# Side-chain changes in a minibinder against a response regulator receiver domain

The target was a receiver domain-containing protein from Alphaproteobacteria, with the sequence: MDMCDLVEEAGFEAVLARDADHAIAILTGRLDITIVFTDIDMPGSMNGLKLAAAIRERWPPIEIIITTAGLAPDLSSLPARAIFLPKPLVPDDAIRTLQTLAP

The starting binder, of 93 residues, had the sequence: SPSPPILPVPKGGGAFGRLFKQVRDLIGDEELAKKVLLKFLEERADWFNPEAAEETFRKVLEENVESEKIREKVFEKFKEWLERWIERERARQ

Backbone model:
């Protein structure tokens, strides 16, 4: 079960961004997105931690879930109120987290 | 392996919850209501500083909504919503 399948099983539409810059572009034009689910280790100009910080600054109501297959981050490095879910994702935990964060 | 960002969209409300519908109904123009809220987001106000956030929102209203009567009604709904949002966010941490 991939991450898009988990998101849809939790009751959401899964909108994919190619990278952090694309995610920001999508968020700039929409009010219906409530959660950003991002891997720390994304390639490109901005990693997942930088993306999460930018989102927290500009879109305070958006919930942030951060995941990684690598070394768990220091909790102090996460944006305020971000949730960390380590990989491999446990489907029931991921679904429950998504449902708790959304109305 | 890294995965791209996923942006879950609920099948109901949005980032502003009920506030968007209230603003839309008061302004009577869905696209203008969306513009007001998007412009407010662009200002990057500190939402945990309600006086500053409210002043920012008031300025966005003044720039985009002609009727003072509508601006005051919308502003009151925003203040109520922001207060509840702050309360919920502080209760989490």
């Amino acid at each position: 079960m991939d991450m898009c399948d988990l998101v849809e099983e939790a009751g959401f539409e899964a909108v994919l961004a190619r990278d952090a810059d694309h995610a920001i572009a999508i968020l700039t034009g929409r009010l219906d997105i409530t959660i950003v689910f991002t891997d720390i280790d994304m390639p490109g100009s901005m990693n997942g931690l930088k993306l999460a910080a930018a989102i927290r600054e500009r879109w305070p109501p958006i919930e942030i879930i951060i995941t990684t297959a690598g070394l768990a981050p220091d909790l102090s490095s996460l944006p305020a109120r971000a949730i960390f879910l380590p990989k491999p994702l446990v489907p029931d935990d991921a679904i429950r987290t998504l449902q708790t964060l959304a109305p | 392996s890294p995965s791209p960002p996923i942006l879950p969209v609920p099948k109901g409300g949005g980032a502003f919850g009920r506030l968007f519908k209230q603003v839309r109904d008061l302004i009577g123009d869905e696209e203008l209501a969306k513009k007001v809220l998007l412009k407010f987001l662009e200002e990057r106000a500190d939402w945990f500083n309600p006086e500053a956030a409210e002043e920012t929102f008031r300025k966005v209203l003044e720039e985009n909504v002609e009727s003072e009567k509508i601006r005051e009604k919308v502003f009151e709904k925003f203040k109520e919503w922001l207060e509840r949002w702050i309360e919920r966010e502080r209760a989490r941490q």

The binder laid a short strand, residues 6 to 10, between the target segments around V15 and F37. Its helices covered target L31 and the W59–P61 loop and reached target E63 and R81. Nothing was measured in the lab: all structures and effects were computed.

## The strand and the helical face

Step 1 made the binder mutation I6V, where isoleucine touched target M3, A14 and L16. The swap was predicted to leave an about equally good binder. Valine kept those contacts and the backbone hydrogen bond to target F37, adding target C4 and V7, so a smaller hydrophobic residue apparently sufficed. The starting design remained the current lead.

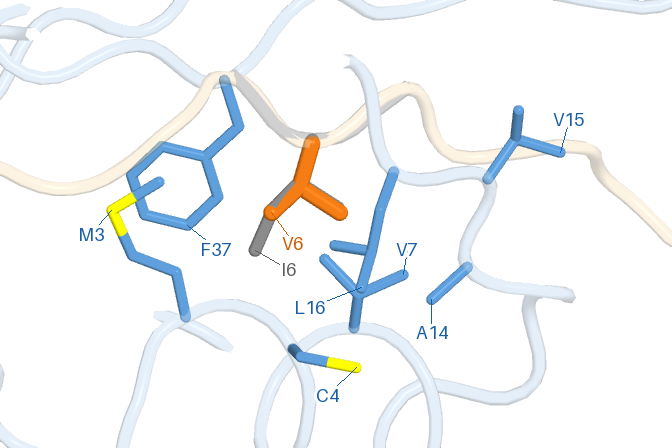
I6V near target M3, A14, L16 and F37, with the old side chain gray, the new one orange and target residues blue. Each close-up shows one of several predicted models, with close polar atoms joined by dashes; a bond that most other predictions lack is treated as absent in the text.

Step 2 combined S3L, L38V and W85L. S3 had grazed the target, L38 lay against target G29 and L31, and W85 against target P60 and P61. For this variant, the interface was predicted to bind worse, and it was dropped. The complex was too uncertain to assign contacts, leaving the cause unresolved.

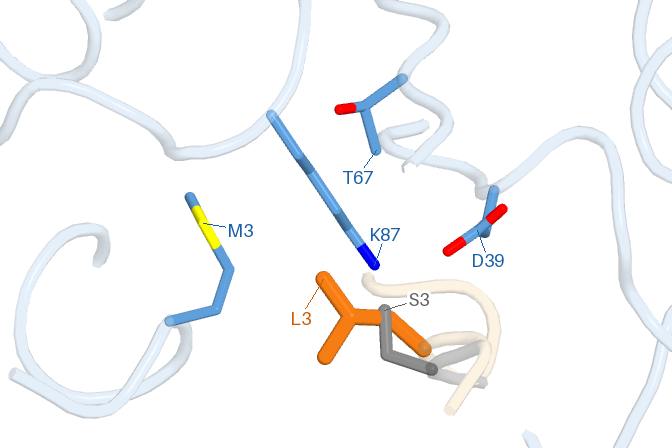
S3L near target M3, D39 and K87.

Step 3 paired L41Y with E89M. L41 touched target W59, while E89 formed a salt bridge with target R81 but sat near the like-charged target E63. The pair was expected to strengthen the complex and became the current lead. Y41 spanned target L31, W59 and P61, and M89 still touched target R81, although the salt bridges at 89 and from R44 to target E57 disappeared. Broader aromatic packing, relief of repulsion, or both may have helped.

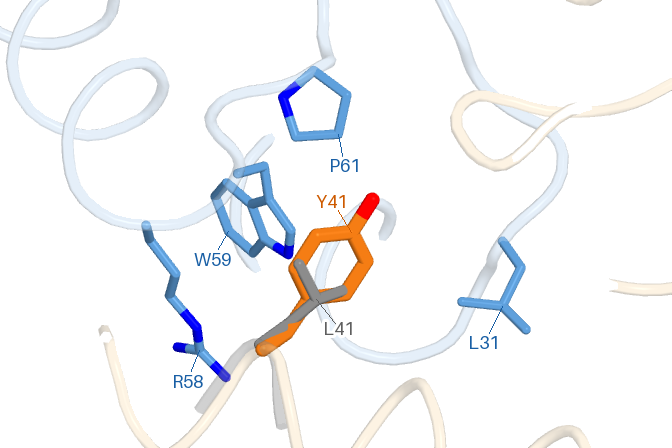
L41Y near target L31, W59 and P61.

## Around target L31

Step 4 introduced P10E and L38A, where proline met target F12 and T34 and leucine met target L31. The variant was predicted to bind less strongly and was set aside. E10 retained only target F12, A38 scarcely reached target L31, and binder F16 lost that leucine too. Reduced nonpolar packing at either site could explain this.

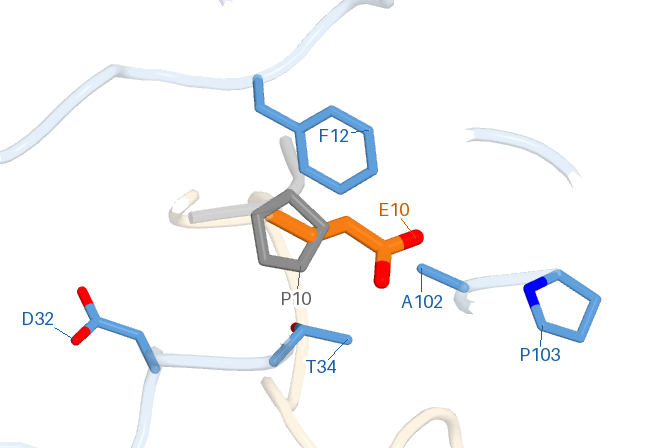
P10E near target F12 and T34.

Step 5 applied K34L and L37V to two residues flanking target L31. These swaps left a much weaker predicted binder, which was discarded. Both replacements still touched the leucine, but binder A15 lost its backbone hydrogen bond to it, and P10 lost target T34. The helices may have shifted, though the contacts hardly explain so large an effect.

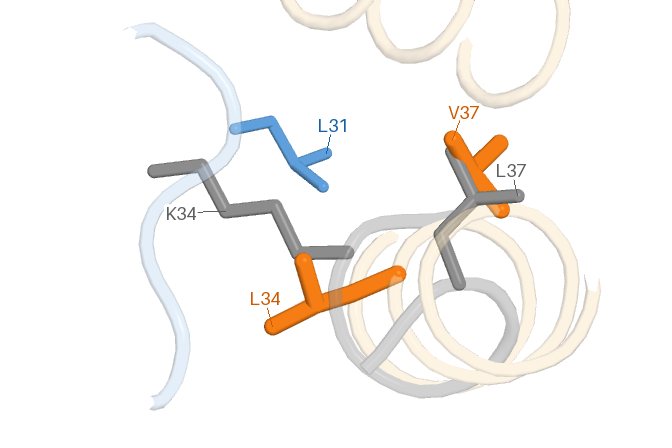
K34L and L37V beside target L31.

Step 6 combined L7N, G13E and R44E. L7 filled a hydrophobic patch of target V15, A23, I26, I33 and V36; G13 brushed target T34; and R44 lay against the like-charged target R58. The modelled interface bound worse, and the current lead stood. N7 left the patch and hydrogen-bonded through its backbone to target F37 instead of V15, suggesting that the strand had slipped out of register. E13 only grazed target L31, and any benefit from placing E44 beside target R58 was outweighed.

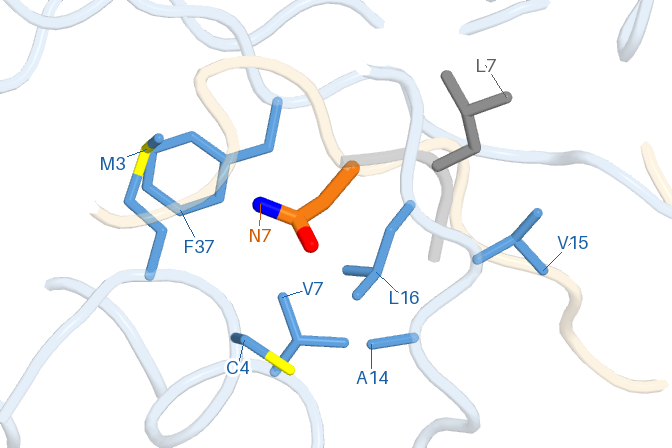
L7N near target M3, V7, A14 and F37.

Step 7 tested A15L alone. The alanine touched target P61 and made a backbone hydrogen bond to target L31. The mutation was expected to weaken the complex and was not kept. Leucine preserved both interactions and added target T34, but binder F20, K34 and L37 all lost target L31. Its bulk probably wedged the helices away.

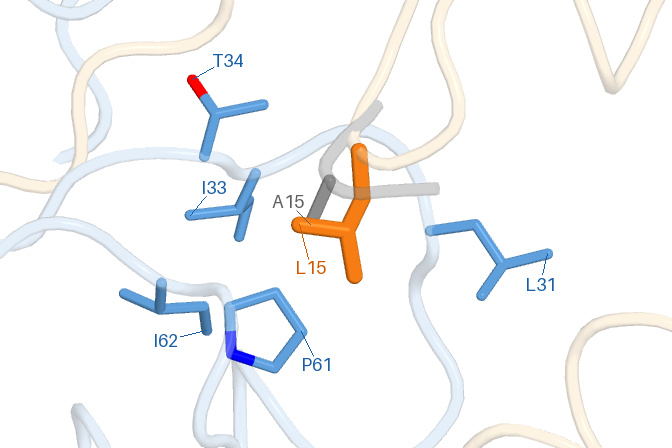
A15L near target L31, T34 and P61.

## The aromatic residues and their neighbours

Step 8 made W85F, where tryptophan rested on target P60 and P61. The variant was predicted to bind about as strongly, so the current lead kept W85. Phenylalanine touched both prolines, suggesting that a single aromatic ring covered them adequately.

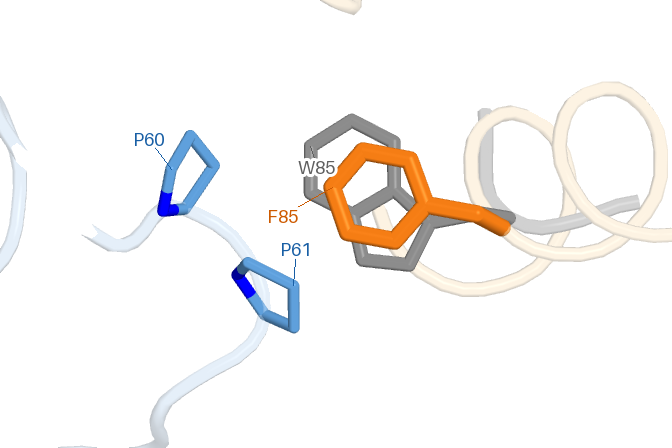
W85F against target P60 and P61.

Step 9 brought together F20Y, L38K and R44A. F20 and L38 contacted target L31, and R44 contacted target R58. The result was a much weaker predicted binder and was rejected. Y20 and A44 made no lasting contact, and although K38 still reached target L31, K34 and L37 no longer did. Added polarity may have disrupted this hydrophobic cluster, but the loss of R44 could also have contributed.

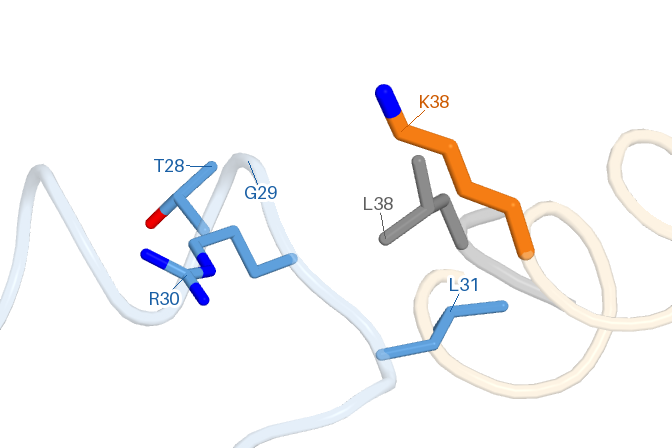
L38K near target G29, R30 and L31.

Step 10 paired P8R with Y41W. P8 sat among target V7, F12 and I35, and Y41 across target L31, W59 and P61. Predicted binding was worse, and neither mutation was retained. R8 left its nonpolar neighbours to hydrogen-bond with the backbone of target E13. W41 added target I62 and a hydrogen bond to the backbone of target L27, yet F20, K34 and L37 lost target L31. A vacated pocket and crowding by tryptophan were both plausible causes.

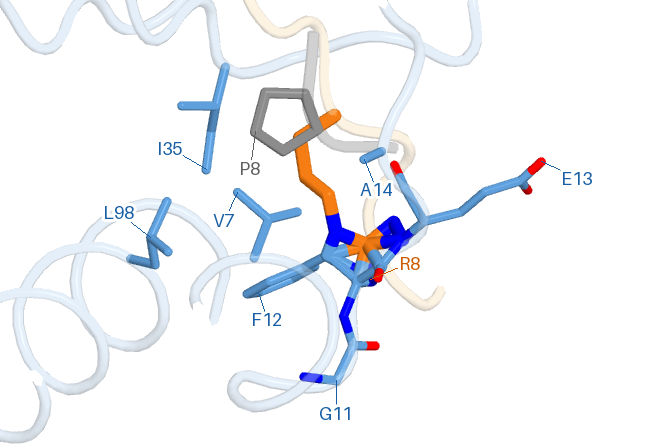
P8R near target V7, F12, E13 and I35.

## The N-terminal segment and the outer contacts

Step 11 introduced P5F and K34F. P5 touched target A17, D19, A23, M42 and L51, and K34 touched target L31. The pair was expected to weaken the complex and was dropped. F5 exchanged several neighbours for target A20, T38 and G48, L7 lost target A23, and F34 stayed on target L31. The ring at 5 may have displaced the chain, although replacing K34 could also have mattered.

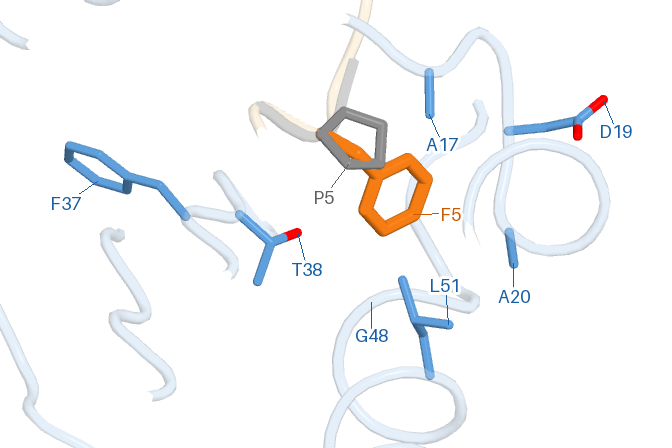
P5F near target D19, A20, T38 and L51.

Step 12 combined S3K and R44K. S3 skimmed target M3, D39, M42 and K87, while R44 lay against target R58. The variant was predicted to bind less strongly, leaving the current lead unchanged. K3 remained loosely engaged, K44 still met target R58, and P5 lost target A23. These small differences offered no clear explanation.

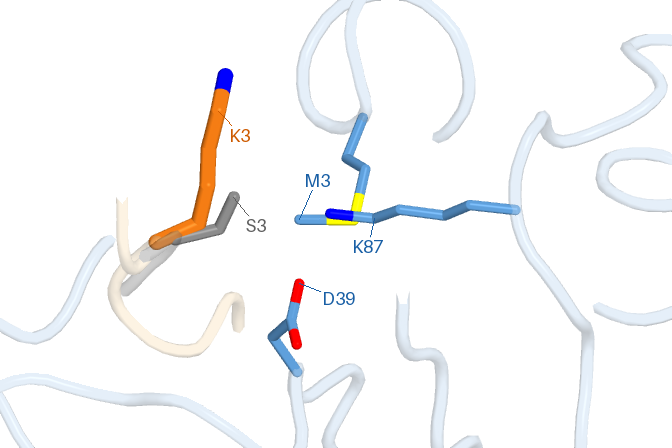
S3K near target M3, D39 and K87.

Step 13 made L7I, V9M and R44T. L7 occupied its hydrophobic patch, V9 touched target D32, and R44 touched target R58. The swaps left a far weaker predicted binder and were discarded. I7 kept side-chain contact only with target I26 and I33, M9 moved onto target E13, V15 and I33, and T44 lost contact. Isoleucine, branching nearer the backbone, may have filled the patch poorly, but its effect was not isolated.

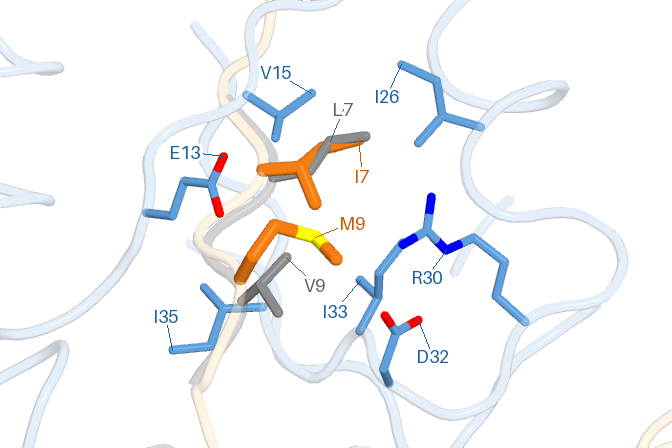
L7I and V9M near target E13, V15, I26 and I33.

Step 14 tested M89A, where methionine lay against target R81. The modelled interface bound much the same, and M89 stayed. Alanine still touched the arginine, so the long side chain seemed dispensable. The gain in step 3 therefore more likely came from Y41 or from removing the glutamate.

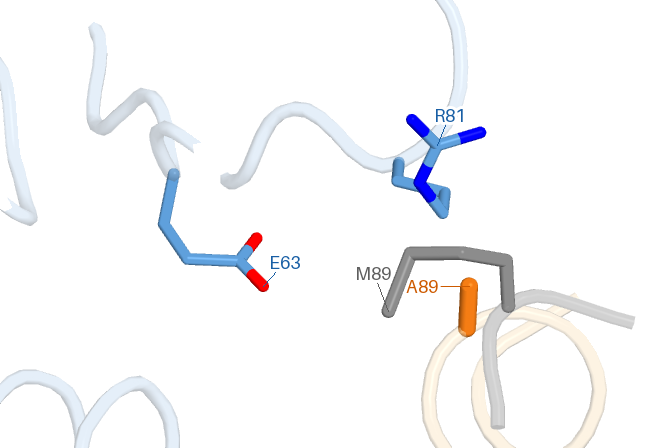
M89A near target E63 and R81.

Step 15 applied P8L to the proline among target V7, F12 and I35. It was expected to strengthen the complex and became the current lead. Leucine kept those contacts, reached target L98 and formed backbone hydrogen bonds with target T34 and I35, while L7 gained target L27. Unlike proline, leucine has a backbone NH to donate. Arginine had one too but left the pocket in step 10, so strand pairing and hydrophobic fit probably worked together.

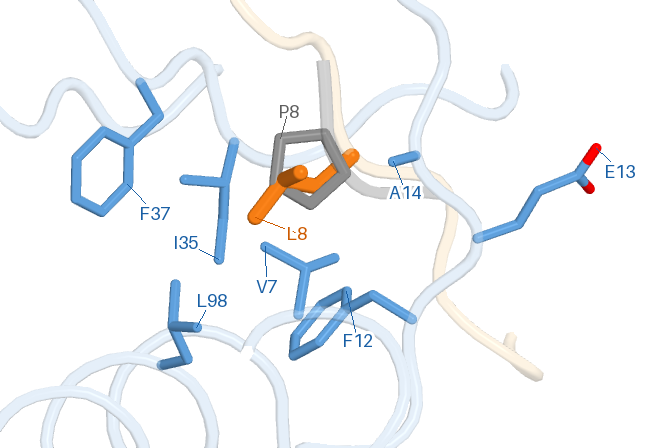
P8L near target V7, F12, I35 and L98.

Step 16 combined I6L, G17F and P50K. I6 touched target M3, A14 and L16, whereas G17 and P50 had no persistent target contact. The variant was predicted to bind more strongly and became the current lead. L6 lost target A14, K50 stayed off the interface, and F17 met target L31 and D32. Extra cover for that leucine was a plausible reason, though no mutation was tested alone.

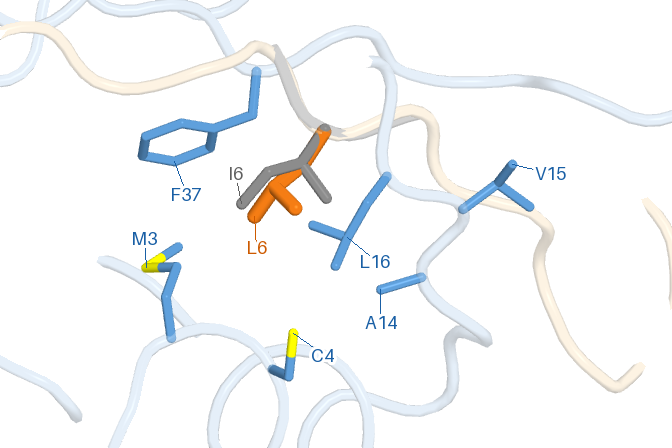
I6L near target M3, A14, L16 and F37.

## The whole interface

The best design carried I6L, P8L, G17F, L41Y, P50K and E89M. It was predicted to bind far better than the start, with a confidently modelled interface.

Its sequence was: SPSPPLLLVPKGGGAFFRLFKQVRDLIGDEELAKKVLLKFYEERADWFNKEAAEETFRKVLEENVESEKIREKVFEKFKEWLERWIERMRARQ

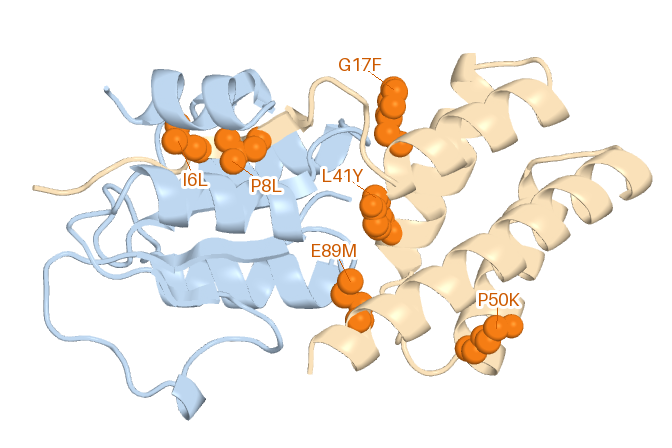
The final complex, with the target pale blue, the binder pale orange and side chains that differ from the start as orange spheres.

The predictions favored a hydrophobic strand paired with the target backbone on both sides. Binder position 6 accepted aliphatic residues, position 7 fitted its patch best with leucine, and leucine at 8 improved on proline. Around target L31, they favored a close-fitting cluster of F17, F20, K34, L37, L38 and Y41, with a small residue at 15. Target P60 and P61 suited aromatic cover from W47 and from tryptophan or phenylalanine at 85, while 89 accepted methionine or alanine.

The predictions argued against bulk at 15 and, less certainly because mutations came in groups, against polar or charged replacements at 7, 8, 10, 20 and 38. Every variant that replaced P5, K34, L38 or R44 was also predicted to bind worse. New contacts generally did not compensate when the strand slipped or the helices lost their hold on target L31.